# A helical minibinder against S-adenosylmethionine decarboxylase

A loop phenylalanine, together with a strand tryptophan, gives this site on bacterial S-adenosylmethionine decarboxylase proenzyme an aromatic corner beside a sheet of valines and histidines.

Target: MNQRPLTSHHLSGIVPLQESIKKMGAAELTCLLKEAVKQSGLDVMADVAVDFAPHGASAVVVLKESHAAVHIWPEHESATIDIHVCDYMSDNLSKARLLAQALSQSLSGHSRQEHCRWNELTMQ

Starting binder, 65 residues: NVVEEFVRRLLRVLEGSGYPDRPEHAERLLSHVASLLYDRRPQYRDPELLRDVVEATREFRRRFR

The two are predicted to dock like this:
Amino acid sequence: MNQRPLTSHHLSGIVPLQESIKKMGAAELTCLLKEAVKQSGLDVMADVAVDFAPHGASAVVVLKESHAAVHIWPEHESATIDIHVCDYMSDNLSKARLLAQALSQSLSGHSRQEHCRWNELTMQ
Amino acid sequence: NVVEEFVRRLLRVLEGSGYPDRPEHAERLLSHVASLLYDRRPQYRDPELLRDVVEATREFRRRFR
Repeated sequence: MNQRPLTSHHLSGIVPLQESIKKMGAAELTCLLKEAVKQSGLDVMADVAVDFAPHGASAVVVLKESHAAVHIWPEHESATIDIHVCDYMSDNLSKARLLAQALSQSLSGHSRQEHCRWNELTMQ
Repeated sequence: NVVEEFVRRLLRVLEGSGYPDRPEHAERLLSHVASLLYDRRPQYRDPELLRDVVEATREFRRRFR
């Protein structure tokens, strides 16, 4: 019996940081990321985050067979975002795009089409 | 170092979640995180940590094939 290939989508973004975000620590970043995931119709199963000295934080949320990561780079006045979803049980690409938009707005104050750089890659 | 603690916490989370049913996704996540930190936070580069990440992904493959 042949097994169907698993389709996955990777959205990667670089967004500018608004001032209120530049000093955000790991706990606050986790809350921001979890709220954006929830608004996008995805479910957080676990999270891990870290503070960097003197600046910056990274947070990862684990989703069902998926994940999202945000890294704050205050020294570059930007954040990097990586969203990896799989079409295991449902169409998750539209949810991943909503997550990209939510994170662009919350981190930069802009839509993902404005001042943000986003790429999408679909793989099987 | 703080990067090591972060990565090891991530490994523990992956082992306790549903990710073990799809070890190639856990491998991809771990490899992505390590690569990003290695490229963007070079001051935290640690050859022992990279070896540990590689070994952890191999253990995922062995355990959840």

Nothing was measured in a laboratory; every structure and outcome came from computation. Each mutant was compared with the template, the best design up to that point. All edits were in the binder.

## The sheet and the aromatic corner

The first mutant had alanine in place of Val2, serine in place of Arg9 and phenylalanine in place of Leu29, and gave a predicted loss. On helix 1, Val2 had covered the target's Val50 and Phe52, while Arg9 lay against Val48 and hydrogen-bonded to the Ala49 backbone. Smaller side chains probably gave up that reach, though the mutant could not be placed reliably.

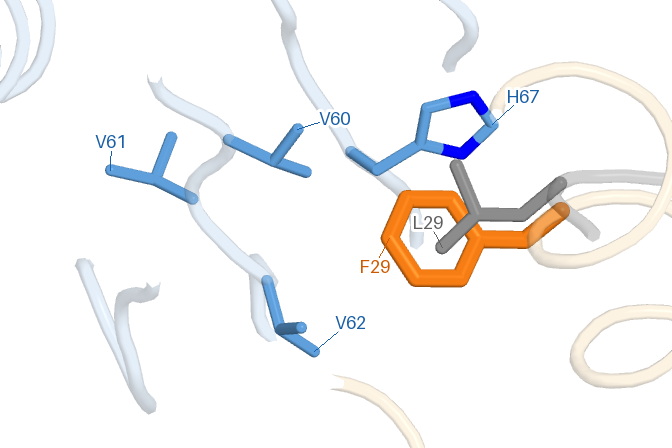
Phenylalanine in place of Leu29 near target Val60 and His67, with the old side chain gray, the new orange and target residues blue. In every panel, a dashed line is a polar contact in that particular model; the text counts only contacts that most of the models share.

With valine in place of Gly18, lysine in place of Arg28, leucine in place of His32 and asparagine in place of Arg41, computed binding went down. No dependable pose emerged. Leucine could not repeat His32's hydrogen bond to target Asp82. Asparagine, short and neutral, was an unlikely substitute for Arg41, which had reached from a loop to the target's Phe52 and Trp73, hydrogen-bonded to the Ile72 backbone and formed a salt bridge with Glu75.

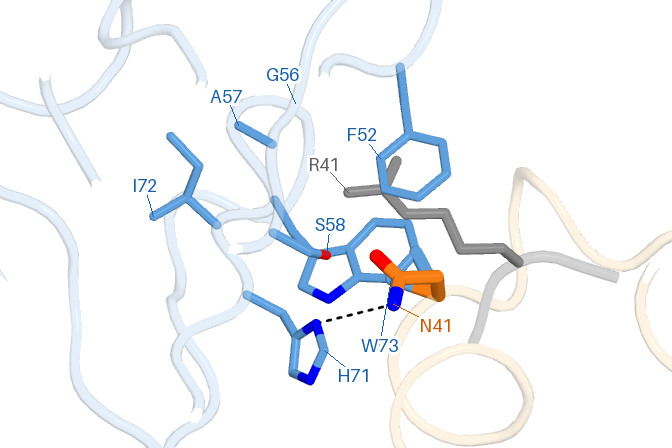
Asparagine in place of Arg41 near target Phe52, Ile72 and Trp73.

Glutamine in place of both Arg9 and Tyr44 was computed to be unfavorable, with an uncertain pose. Loop residue Tyr44 had rested on target Phe52 and hydrogen-bonded to the Ala53 backbone. Glutamine can still make hydrogen bonds, so the missing ring or shorter reach may have mattered.

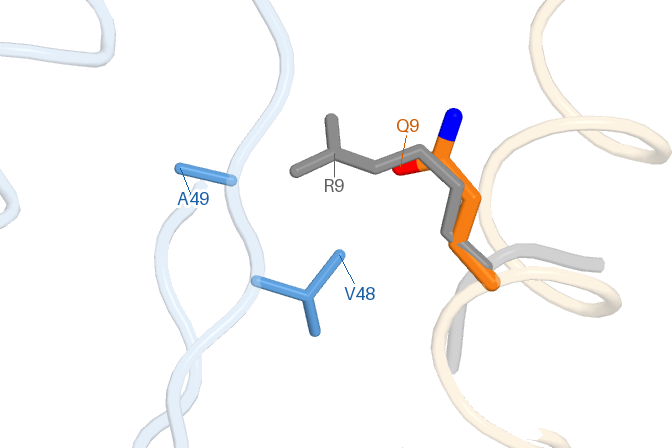
Glutamine in place of Arg9 beside target Val48 and Ala49.

A predicted loss followed alanine in place of Arg9 and Arg40, asparagine in place of His32 and methionine in place of Arg41. The binder's position became unclear. Alanine removed the long chain that Arg40 had laid on target Trp73, and methionine offered Glu75 no opposite charge.

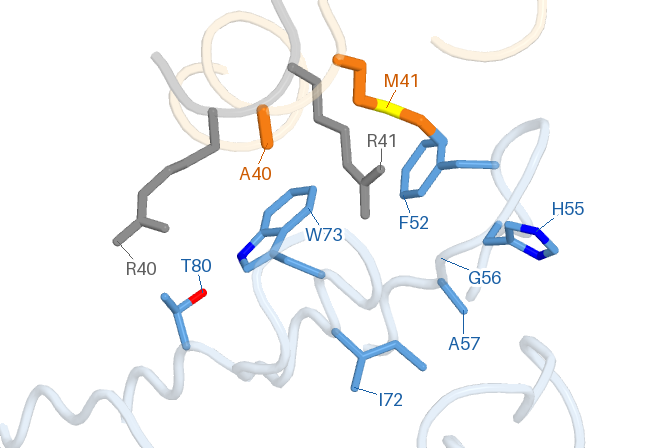
Methionine in place of Arg41 and alanine in place of Arg40 near target Phe52 and Trp73.

## The valine patch and its neighbors

Tyrosine in place of Phe6, leucine in place of Arg28, arginine in place of Leu29 and isoleucine in place of Leu36 lowered computed binding, leaving no trustworthy pose. Phe6 had sat on the target's Val48, Ala49 and Val50, Leu29 on Val60 and His67, and Leu36 on His71 and Trp73. A hydroxyl or a charge plausibly suited those nonpolar contacts poorly.

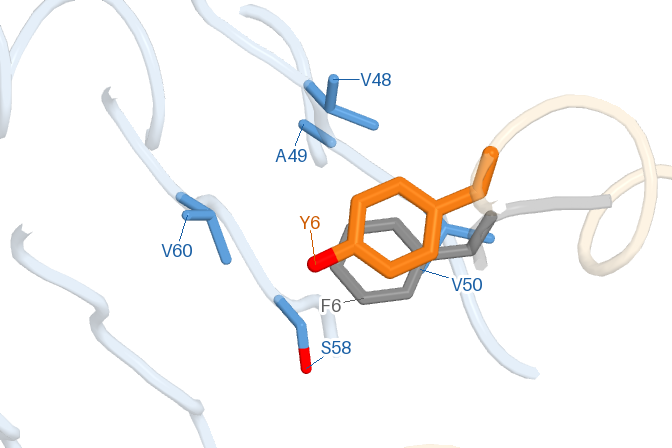
Tyrosine in place of Phe6 near target Val48, Val50 and Val60.

The mutant with lysine in place of Leu10 and tyrosine in place of Leu14 was computed to be unfavorable and lacked a settled pose. Leu10 had only grazed target Val48 and Val60, and Leu14 had grazed Val62. Added charge and bulk could have disturbed either this patch or the binder's own fold.

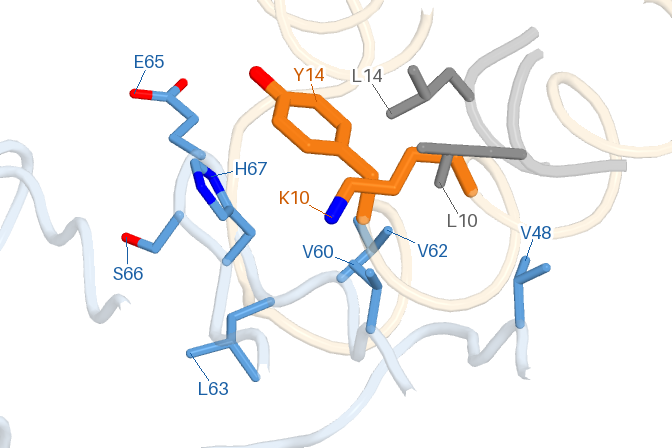
Lysine in place of Leu10 and tyrosine in place of Leu14, overlaid on the template's pose near target Val48, Val60 and Val62.

Computed binding fell with threonine in place of Phe6, arginine in place of Val13, asparagine in place of Tyr19 and valine in place of Arg22. Val13 had met the target's Ala46, Val48 and Val62, while Tyr19 lay on Glu65 and hydrogen-bonded to His67. Losing both rings and putting a charge among valines might explain why no convincing complex formed.

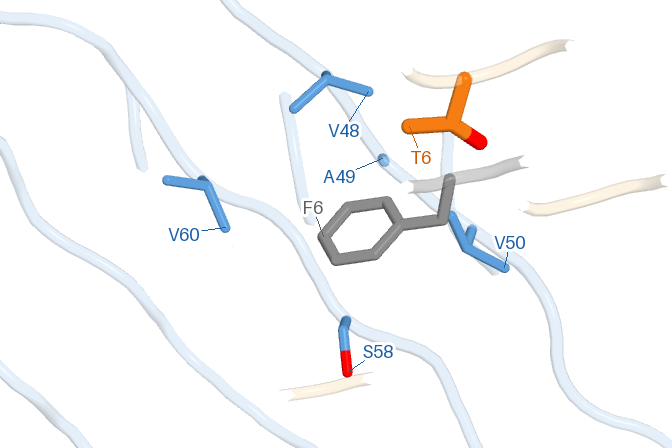
Threonine in place of Phe6 near target Val48, Val50 and Val60.

Methionine in place of Leu29, lysine in place of Leu37 and leucine in place of Arg41 produced a predicted loss and an unresolved pose. Leu37 had given target Phe52 a nonpolar partner, which now became charged. Leucine at 41 could keep neither the backbone hydrogen bond nor the salt bridge.

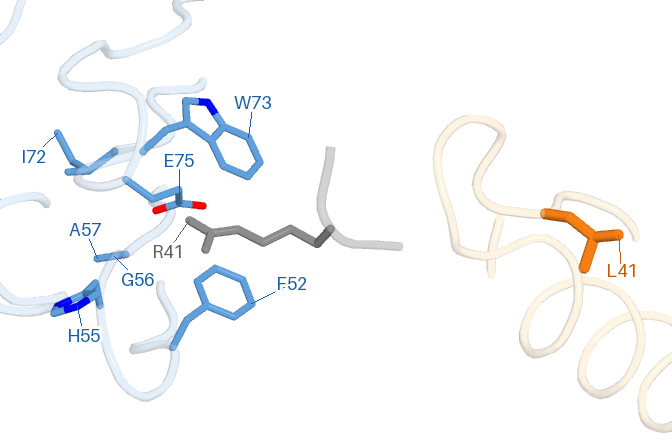
Leucine in place of Arg41, overlaid on the template's pose near target Phe52, Trp73 and Glu75.

## The first loop, helix 2 and the acidic residues

Arginine in place of Asp21, glutamine in place of Arg22 and isoleucine in place of Thr57 produced a predicted gain, and this mutant became the template. None of these positions had held a steady target contact. Now Arg21 hydrogen-bonded to target Tyr88, and Gln22 brushed Leu6 and Glu65, while Ile57 stayed clear. Removing an acid near target Glu65 may also have helped.

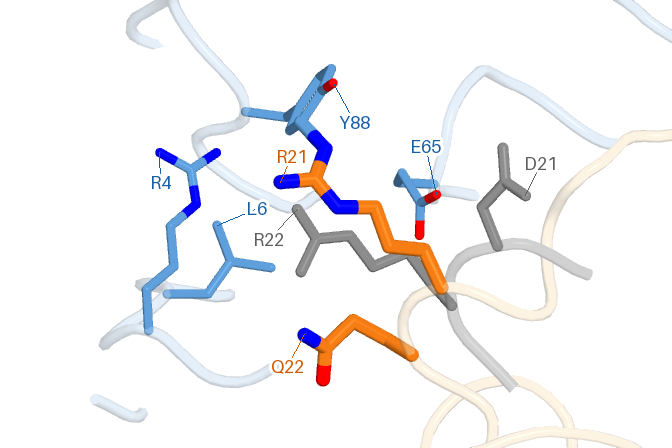
Arginine in place of Asp21 and glutamine in place of Arg22 near target Leu6, Glu65 and Tyr88.

Phenylalanine in place of Leu29, arginine in place of His32 and threonine in place of Val33 were together computed to be favorable and were carried forward. At 32, a hydrogen bond to target Asp82 became a salt bridge, a natural pairing for an acid. Phe29 extended its position's contacts from target His67 to Val60 and Ala69, and Thr33 lightly touched His71.

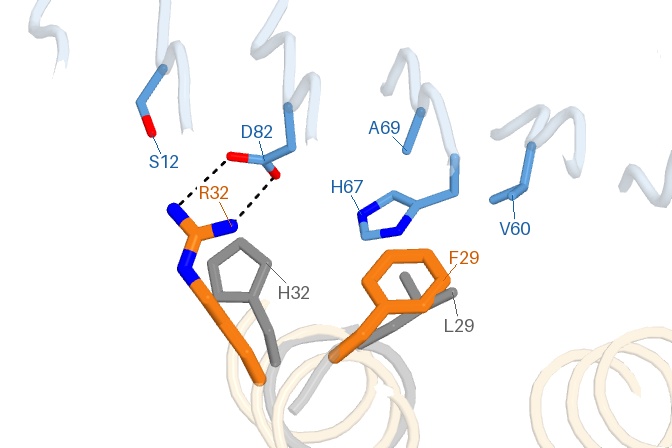
Phenylalanine in place of Leu29 and arginine in place of His32 near target Val60, His67 and Asp82.

With isoleucine in place of Leu14, arginine in place of Gly16 and alanine in place of Leu49 and Arg63, computed binding went up, giving a new template. The contacts did not explain this. Ile14 touched target Val62 less than leucine had, the other edited positions made no steady contact, and salt bridges to target Glu65 and Asp82 disappeared.

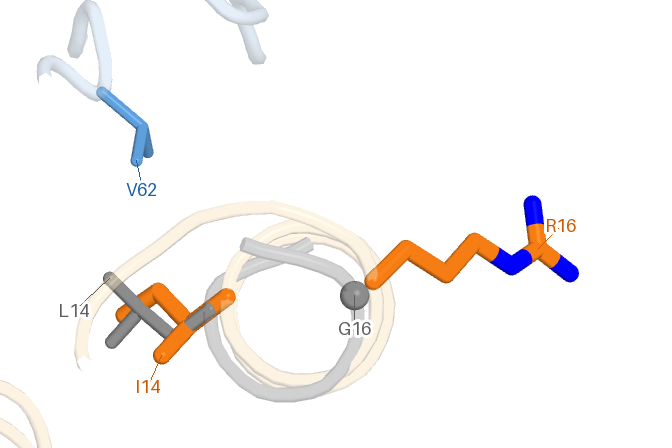
Isoleucine in place of Leu14 and arginine in place of Gly16, shown with target Val62.

Isoleucine in place of Leu36, glutamate in place of Leu37 and lysine in place of Tyr44 brought a large predicted loss, without a credible pose. All three originals had bordered the target's Phe52 or Trp73. Charging two partners of Phe52 probably spoiled its nonpolar surroundings, although isoleucine's different branching could have contributed.

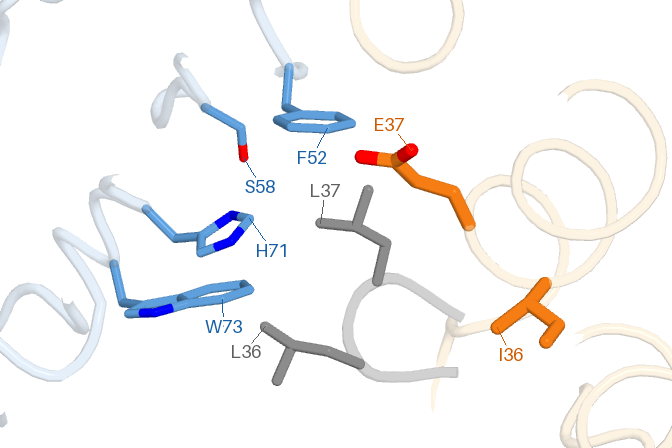
Glutamate in place of Leu37 and isoleucine in place of Leu36, overlaid on the template's pose near target Phe52 and Trp73.

## Around the target's Val60 and His67

Leucine in place of Phe29, with lysine in place of Arg40, yielded a predicted gain and became the template. Leu29 kept target Val60 and His67 but let go of Ala69, and Lys40 still lay on Trp73. Arg32 regained its salt bridge and Leu36 reached target Thr80, though hydrogen bonds to the Ala53 backbone were lost. The smaller leucine may have let helix 2 settle better.

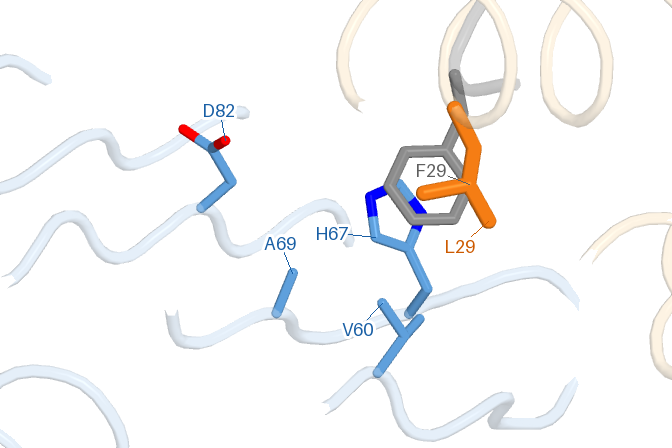
Leucine in place of Phe29 near target Val60, His67, Ala69 and Asp82.

Leucine in place of Glu27, phenylalanine in place of Leu29 and valine in place of Leu30 were computed to be unfavorable. Positions 27 and 30 had no steady target contact before or after. Phe29 again reached target Ala69, but the Arg32 salt bridge went, as did contacts with target Ser58 and Thr80.

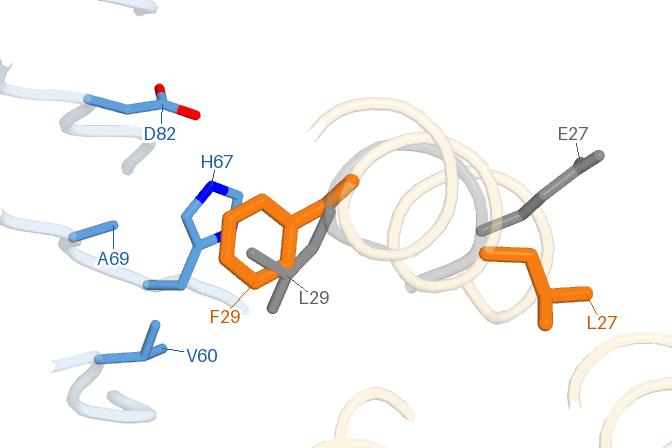
Phenylalanine in place of Leu29 and leucine in place of Glu27, shown with target Val60, His67, Ala69 and Asp82.

Computed binding dropped sharply with tyrosine in place of Phe6 and leucine in place of Tyr19. The pose became unreliable. Phe6 had by now spread to target Ser58 and Val60, perhaps leaving little room for a hydroxyl. Tyr19 had spanned target Val62, Glu65 and Ser66, and leucine could not supply its hydrogen bond to His67.

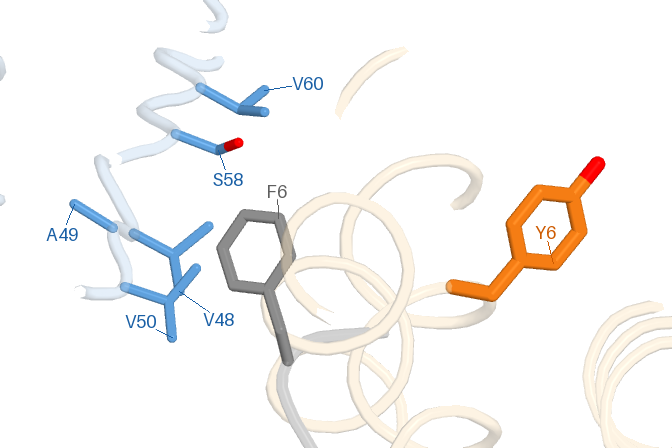
Tyrosine in place of Phe6, overlaid on the template's pose near target Val48, Val50, Ser58 and Val60.

Glutamate in place of Arg12, with phenylalanine in place of Leu29, led to a predicted loss. Neither residue at 12 held a steady target contact. Phe29 added target Ala69 while Leu36 lost Thr80, suggesting that the ring shifted helix 2. Phenylalanine here had been part of both a gain and several losses, but was never tested alone.

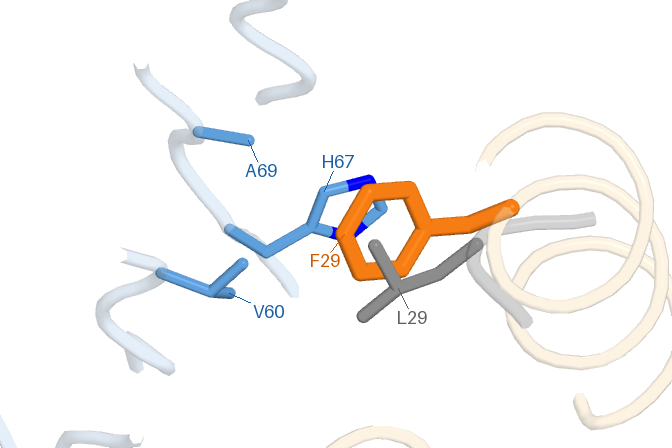
Phenylalanine in place of Leu29 beside target Val60, His67 and Ala69.

## What the target wants

The best design was the template that introduced Lys40. Its modelled interface was confident, and its predicted binding was far better than the starting binder's.

Final binder: NVVEEFVRRLLRVIERSGYPRQPEHAERLLSRTASLLYDKRPQYRDPEALRDVVEAIREFRRAFR

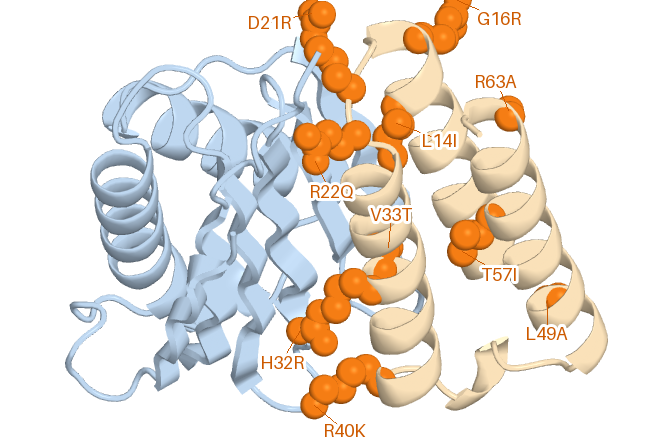
The final complex, with the target pale blue, the binder pale orange and side chains that differ from the start as orange spheres.

Because edits always came in groups, preferences at single positions remained inferences. The predictions favored nonpolar cover for the target's valines, from binder Phe6, Leu10 and Leu29, and for its aromatic corner, from Leu36, Leu37 and Tyr44, with a long side chain at 40.

Around that core, they favored binder residues able to both pack and hydrogen-bond: Arg9 at the target's Ala49 backbone, Tyr19 at His67, and Arg41 between the aromatic corner and Glu75. Arginines at 21 and 32, facing target Glu65 and Asp82, arrived with predicted gains.

The predictions argued against shortening Arg9 or Arg41, replacing Phe6 or Tyr19, and putting charges at 10, 13, 29, 37 or 44. In the later templates they also preferred leucine to phenylalanine at 29, even though the ring touched more of the target.